Nanobody replacements against the glycine-tRNA ligase beta subunit

The target is the beta subunit, or possibly one domain of it, of gammaproteobacterial glycine-tRNA ligase, which attaches glycine to its tRNA. The site is a helical face running from about position 64 to 82, with a neighbouring stretch in the fifties.

Target sequence: MLARRPTRPADFDARMKAVSHFRTLEAASALAAANKRVSNILAKSDETLNERVNAATLKEPEEIALAMQVVVLRDKLEPYFAEGRYQEALVELAELRDVIDAFFEKVMVNVEDKELRINRLSMLEKLRELFLRVADISLLQ

Starting nanobody: EVQLVESGGGVVQPGGSLRLSCVASRISLSGSMFAWYRQTPGNQRDWLATINHNGYTAYADSVKGRFTVSRDNAKNTVYLQMNSLRPEDTALYYCRDSSNDYWGQGTLVTVSS

A model of the two together, with the target as the first chain:
């Protein structure tokens, strides 16, 4: 016989999990869109890319910002990847959305200067590699 | 061959300060991003701070406001100034060339009363 209903910590937890799940879905959608843009650009090029981004060749503020954030998030998220915490990593990676959007709005990748073009493509390859650490998110488009 | 050598570790009381140095050889700092990490036994290395070629910095939440990364390109050295140290900061501290994936050997920091 129930004398009273118990306090609902599980209901509160379930609501917090639903909010967290929704944020994960938003993050996945944003990253899938960004990954598709990046992959399409890389697929159109058959150039040999640099193994690493050349910092001296970064000129525009938006490309400097993106290059910095790719390295910072790679470093920050290494334990997440090592521990299989991919949903948490995905949410962090989605914070790149504004920096990626600013880059594509202000910076032209396919410029005539070969060194500059290859460097920009090489940075996009590093960004794609980071996305791929969180599984194949392109399926979420 | 590329070498990164950390120094400046030691024993310090809670609330104290230390400055770690990372001297790089065989590479120029001006072209690379550098990061500091720490590791406790049985755990993965945790990223703490990064400094890019232009001097822009980023910090993990656990150390923001207490730790400061800086670089002196003329001395080929990256620094980590650690203030307001806590027992939880006890760890082996590593310098990493994040651009080229080279690591130093680490320097031990112990924070104990």
């Amino acid at each position: 016989m129930l004398a009273r209903r118990p306090t609902r910590p599980a209901d509160f937890d379930a609501r917090m999990k639903a909010v967290s799940h929704f944020r994960t879905l938003e993050a996945a959608s944003a990253l899938a869109a960004a990954n598709k843009r990046v992959s399409n650009i890389l697929a159109k090029s058959d150039e040999t890319l640099n193994e690493r981004v050349n910092a001296a060749t970064l000129k525009e503020p938006e490309e400097i910002a993106l290059a910095m954030q790719v390295v910072v998030l790679r470093d920050k998220l290494e334990p997440y990847f090592a521990e299989g915490r991919y949903q948490e990593a995905l949410v962090e990676l989605a914070e790149l959305r504004d920096v990626i959007d600013a880059f594509f709005e202000k910076v032209m990748v396919n410029v005539e200067d070969k060194e500059l073009r290859i460097n920009r493509l090489s940075m996009l390859e590093k960004l794609r590699e980071l996305f791929l650490r969180v599984a194949d998110i392109s399926l979420l488009q | 061959e590329v070498q990164l050598v950390e120094s400046g570790g030691g024993v310090v009381q809670p609330g104290g300060s230390l400055r770690l140095s990372c001297v790089a050889s065989r590479i120029s700092l001006s072209g690379s991003m550098f990061a500091w990490y720490r590791q406790t036994p049985g755990n993965q290395r945790d990223w703490l701070a990064t400094i890019n070629h232009n001097g822009y910095t980023a910090y993990a939440d656990s150390v923001k406001g207490r730790f400061t990364v800086s670089r002196d390109n003329a001395k080929n050295t990256v620094y980590l100034q650690m203030n307001s140290l806590r027992p939880e900061d006890t760890a082996l501290y590593y310098c990493r060339d994040s651009s080229n994936d080279y690591w130093g050997q680490g320097t031990l920091v112990t924070v104990s009363s």

Numbering is sequential along each chain, not by an antibody scheme. All structures and outcomes come from comparing computed models, not from measurement. Each trial alters the baseline, the best design so far.

1. What is your verdict on M33L+S98H: a help, a hindrance or neither for predicted binding? Result: A large hindrance. In the baseline, binder M33 (CDR1) lies against target M68 and V71, while binder S98 (CDR3) hydrogen-bonds to target R74 and D75. The variant has no reliable placement, so either replacement could be responsible.

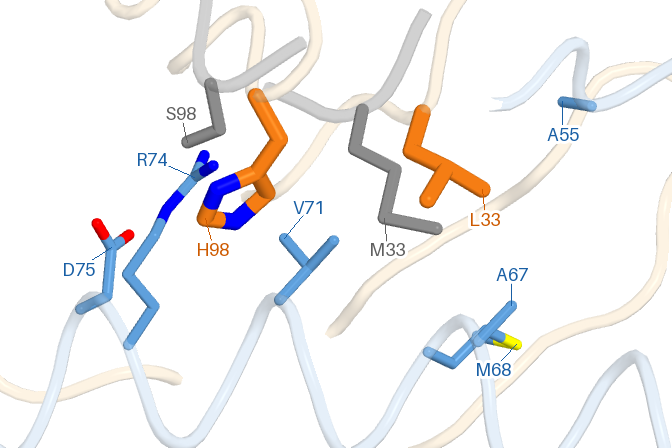
M33L+S98H beside target M68, V71, R74 and D75, with old side chains gray, new ones orange and target residues blue. The close-ups each come from a single predicted structure, whose polar contacts are dashed; only those that persist from model to model count as bonds in the text.

2. In which direction does G55S+S99N shift predicted affinity? Result: Upward, and this becomes the baseline. Binder position 55 (CDR2) makes no lasting contact either way. Position 99 (CDR3) gives up a backbone hydrogen bond to target R52 and only grazes R52 and V53. Binder Q44 gains a hydrogen bond to target E83, but the local contacts do not explain the improvement.

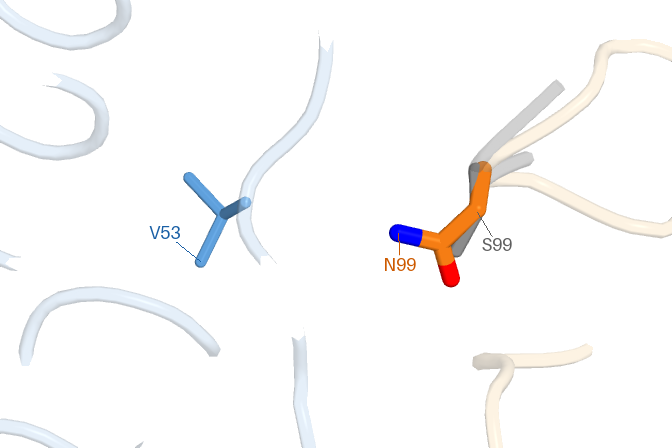
S99N beside target V53.

3. Before A35D+N52F goes on an order sheet, is it expected to hurt binding? Result: Yes, badly, and no dependable complex emerges. Binder A35 (CDR1) sits at the edge of target D75, and binder N52 (CDR2) rests on target M68. Both new side chains are larger, so crowding is plausible.

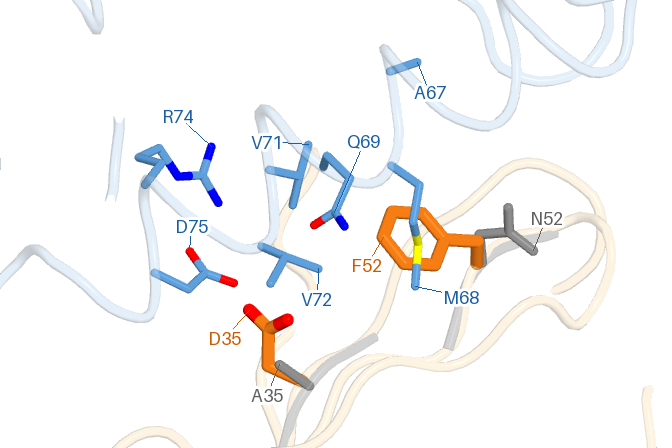
A35D+N52F, overlaid on the earlier pose, near target M68 and D75.

4. In what direction, if any, does I51F+H53R move modelled binding? Result: Sharply downward, with the docking left uncertain. In CDR2, binder I51 has no regular target contact, whereas H53 lies against target A55 and hydrogen-bonds to its backbone. Arginine may not reproduce that fit, or phenylalanine may distort the loop.

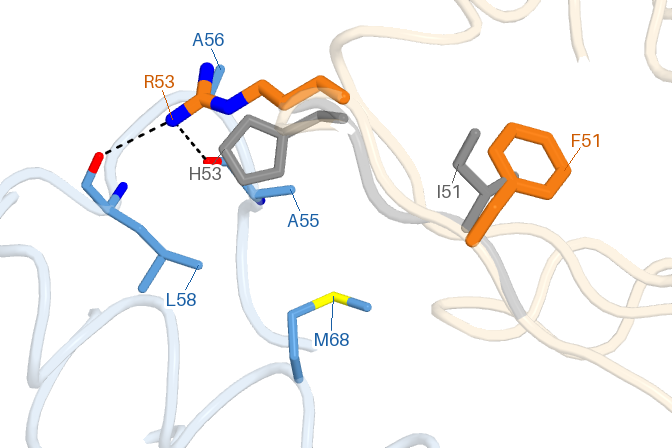
I51F+H53R near target A55, A56 and M68.

5. Does N52R+N54W sacrifice predicted binding strength? Result: Yes, a great deal. The binder's two CDR2 asparagines meet target M68 and, faintly, I64. The variant finds no convincing position, perhaps because these much larger side chains do not fit against the helix.

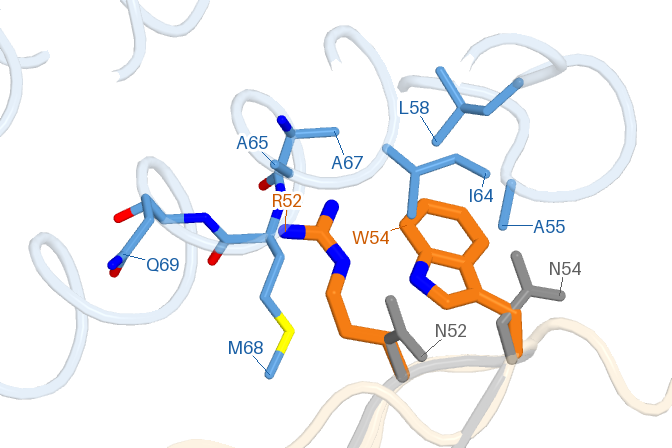
N52R+N54W, overlaid on the earlier pose, near target I64 and M68.

6. Would H53S+S98N count as affinity-maturing in the model? Result: No, predicted affinity erodes severely. The pair alters binder residues that hydrogen-bond at separate places, H53 to target A55 and S98 to target R74 and D75. With no trustworthy structure, their effects cannot be separated.

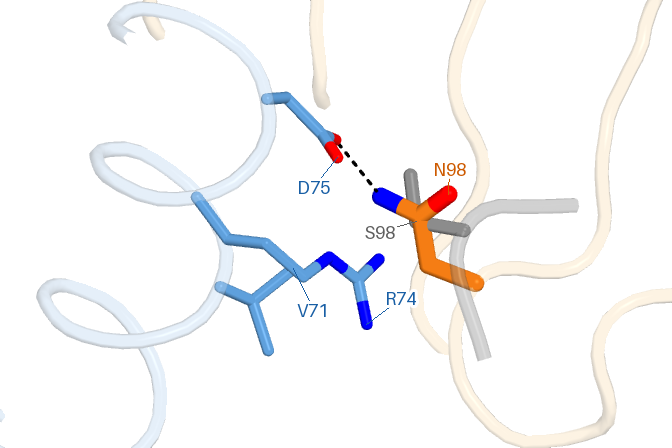
S98N beside target V71, R74 and D75.

7. Is H53I+Y56W a help, a hindrance or neither for predicted binding? Result: A hindrance. Binder I53 still touches target A55 but has no polar group to bond to its backbone. Binder W56 (CDR2) keeps tyrosine's contact with target I64 and adds A65. That extra surface apparently fails to offset the lost bond, and the link from binder Q44 to target E83 also goes.

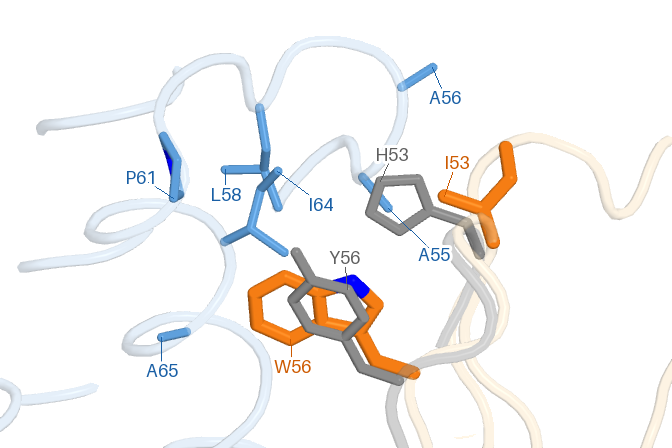
H53I+Y56W near target A55, I64 and A65.

8. Which way does R96I+S98N shift predicted affinity? Result: Steeply downward. Binder R96 (CDR3) forms a salt bridge with target D75, despite the like charge of target R74 nearby; isoleucine makes no stable contact. Binder N98 touches target V71 but lacks both of serine's hydrogen bonds. Losing these polar anchors probably outweighs a new salt bridge from binder D101 to target R52.

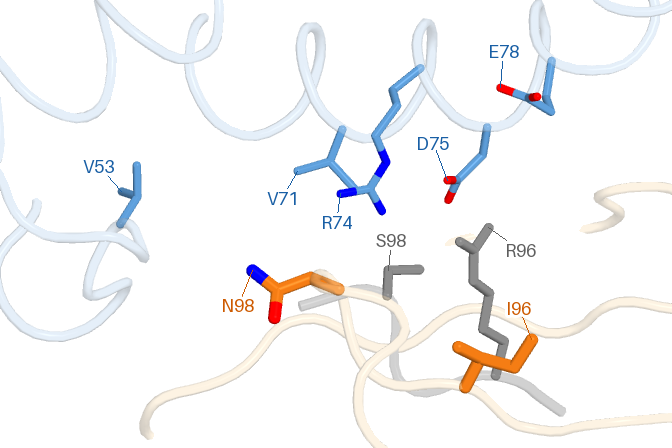
R96I+S98N near target V71, R74 and D75.

9. Before N54S+S98T is ordered, is it predicted to hurt binding? Result: Yes, binding is expected to suffer. Binder position 54 only brushes target I64 either way. Binder T98 keeps the backbone bond to target R74 and meets V71, but loses the bond to D75; binder Q44 also releases target E83. Threonine's extra methyl may disturb a close fit.

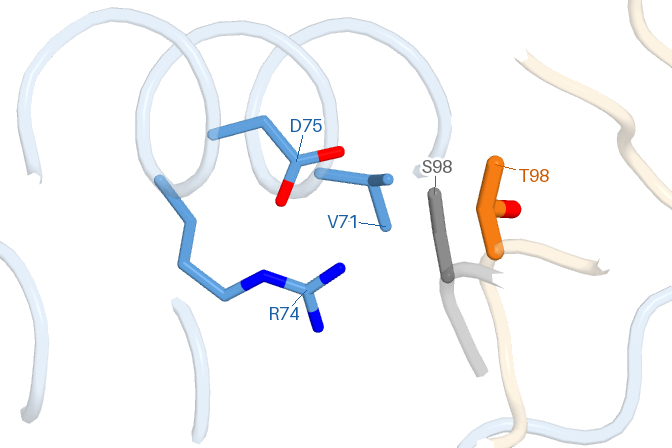
S98T beside target V71, R74 and D75.

10. Where, if anywhere, does M33L+R96Y move computed binding? Result: Far downward, with no credible docking. Tyrosine lacks the positive charge that pairs binder R96 with target D75. Branched leucine may also fit target A67, M68 and V71 less well than the flexible binder M33.

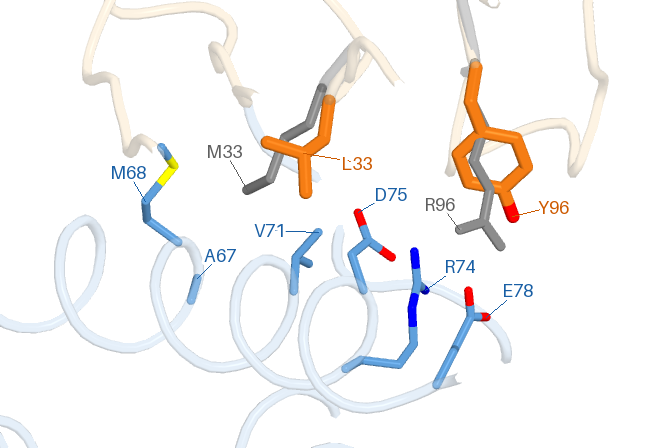
M33L+R96Y, overlaid on the earlier pose, near target M68, V71 and D75.

11. Does S98Q+N99E give up predicted binding strength? Result: Yes, it does. Binder Q98 bonds to target D75 and touches V71 but loses the backbone bond to R74. Binder E99 forms a backbone bond to target R52, with no salt bridge, while binder Q44 leaves target P79 and E83. The longer side chain at 98 may unsettle CDR3.

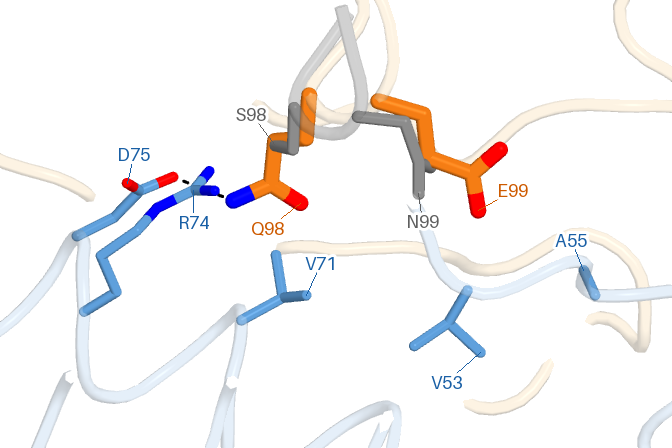
S98Q+N99E near target V53, V71, R74 and D75.

12. Is G31T+A58G predicted to mature affinity? Result: No, modelled affinity erodes greatly. Binder T31 (CDR1) skims target N54, A55 and A56, where glycine skims only A55. Binder G58 (CDR2) lacks the methyl that rests on target V72, and the bond to target E83 disappears too. Lost hydrophobic packing is a plausible cause, though threonine may contribute.

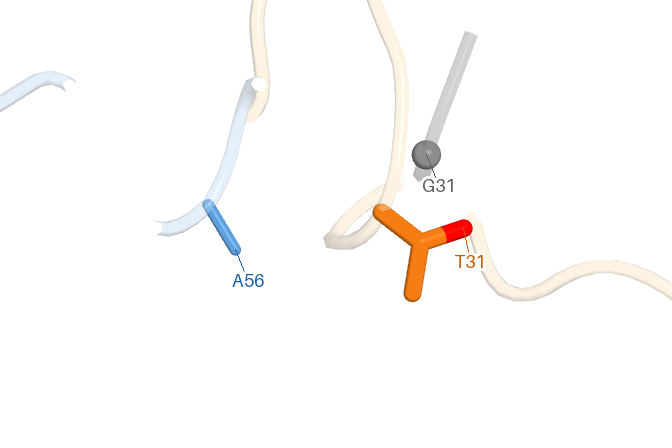
G31T beside target A56.

13. How do you judge I51T+N52R for predicted binding: help, hindrance or neither? Result: A major hindrance. Binder R52 leaves target M68 for I64 and bonds to the backbone of target A55 and L58, while binder T51 grazes M68. Other contacts appear, but binder W47 loses target D75 and K76, and binder T50 loses target V72. The nanobody seems to shift at the expense of its central packing.

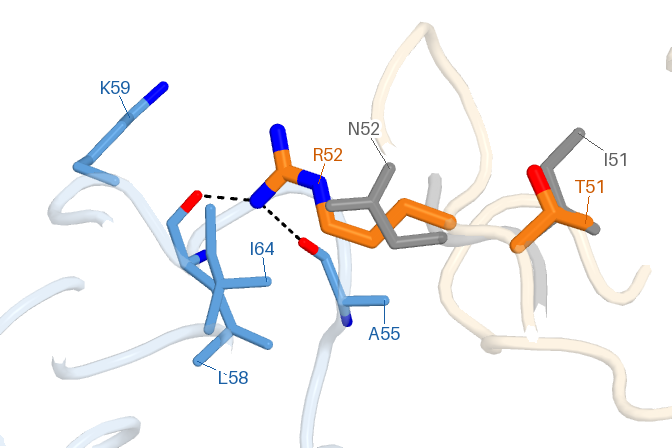
I51T+N52R near target A55, L58 and I64, with the old binder overlaid on the new pose.

14. In which direction is G31S+N100A expected to shift affinity? Result: Upward, giving a new baseline. Binder S31 turns a glancing contact with target A55 into a backbone-to-backbone hydrogen bond. Binder A100 (CDR3) loses asparagine's bond to target R52, but binder D97 gains a salt bridge with that arginine. Binder N99 now bonds to the backbone of target V53, and binder H53 reaches target I64. Together, the replacements appear to seat the loops more closely.

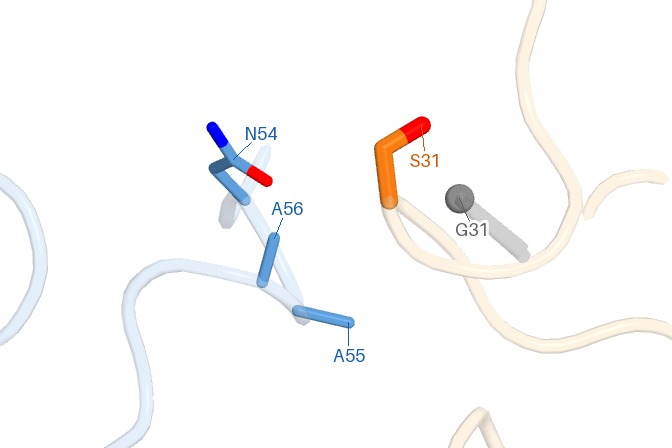
G31S beside target N54, A55 and A56.

15. Before A35K+R96H joins an order, is it expected to harm binding? Result: Yes, severely, and the complex is no longer reliably modelled. Mostly uncharged histidine is a poor substitute for binder R96 opposite target D75, and lysine at 35 does not rescue it. Since designs with either charge at 35 fare poorly, space there may be limited.

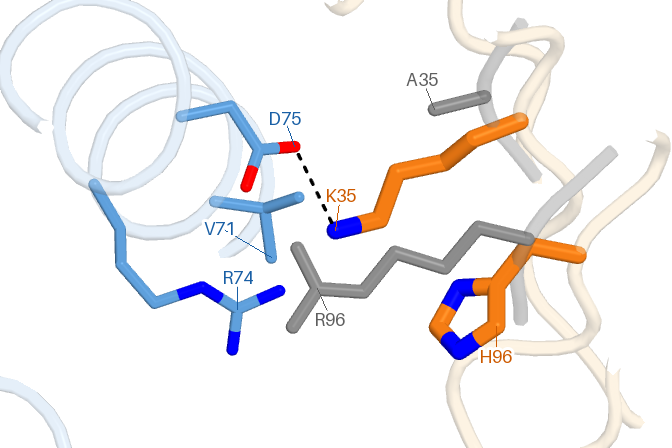
A35K+R96H near target V71, R74 and D75.

16. In what direction, if any, does N99F+A100M move predicted binding? Result: Upward, and both replacements are kept. Binder F99 trades asparagine's contact with target R52 and bond to V53 for packing against V53, A55 and V71, a nonpolar patch that suits an aromatic ring. Binder M100 lies against target R52, which alanine hardly reaches, and binder S98 adds contact with target V71. Greater hydrophobic burial likely explains the gain.

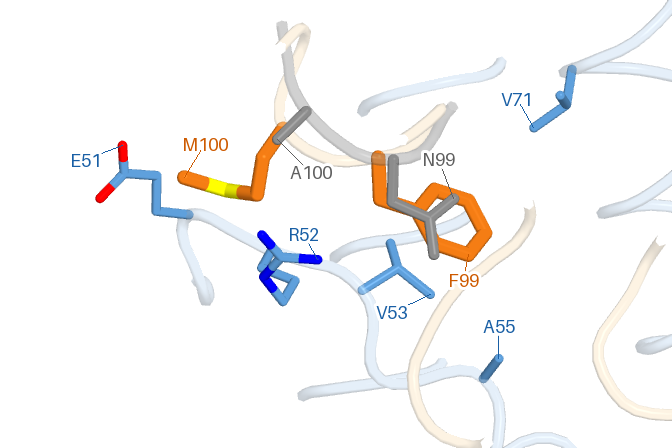
N99F+A100M near target R52, V53, A55 and V71.

The best design comes from trial 16 and differs from the start by G31S+G55S+S99F+N100M. Its interface is confidently modelled, and its predicted binding is far better.

Final nanobody: EVQLVESGGGVVQPGGSLRLSCVASRISLSSSMFAWYRQTPGNQRDWLATINHNSYTAYADSVKGRFTVSRDNAKNTVYLQMNSLRPEDTALYYCRDSFMDYWGQGTLVTVSS

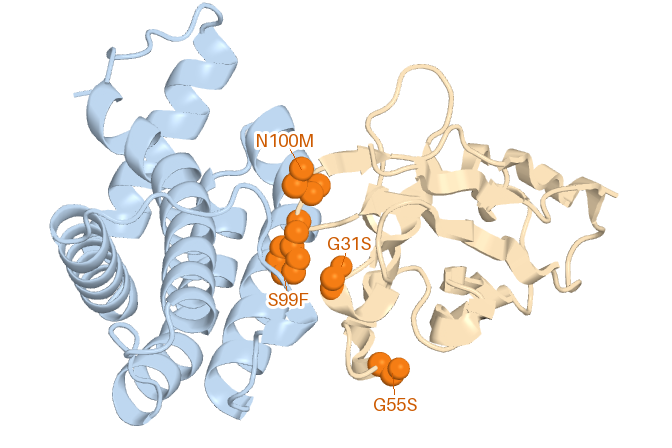
The final complex, target pale blue and binder pale orange, with side chains that differ from the start as orange spheres.

The predictions favor covering target M68, V71 and V72 with binder M33, T50, N52 and A58, flanked by the untested framework residues Y37 and W47 at target D75. They favor arginine at binder position 96 to pair with D75, and a small serine at 98, whose backbone bonds to target R74. Target A55 and A56 take hydrogen bonds from binder H53 and the backbone of S30 and S31. Nearby, the models favor an aromatic at binder 99, with aspartate at 97 and a long nonpolar side chain at 100 against target R52.

The predictions discourage losing the charge at binder 96, enlarging 35, 52 or 98, replacing M33 or H53, and trimming A58. Because every trial pairs replacements, these preferences remain inferences about individual positions.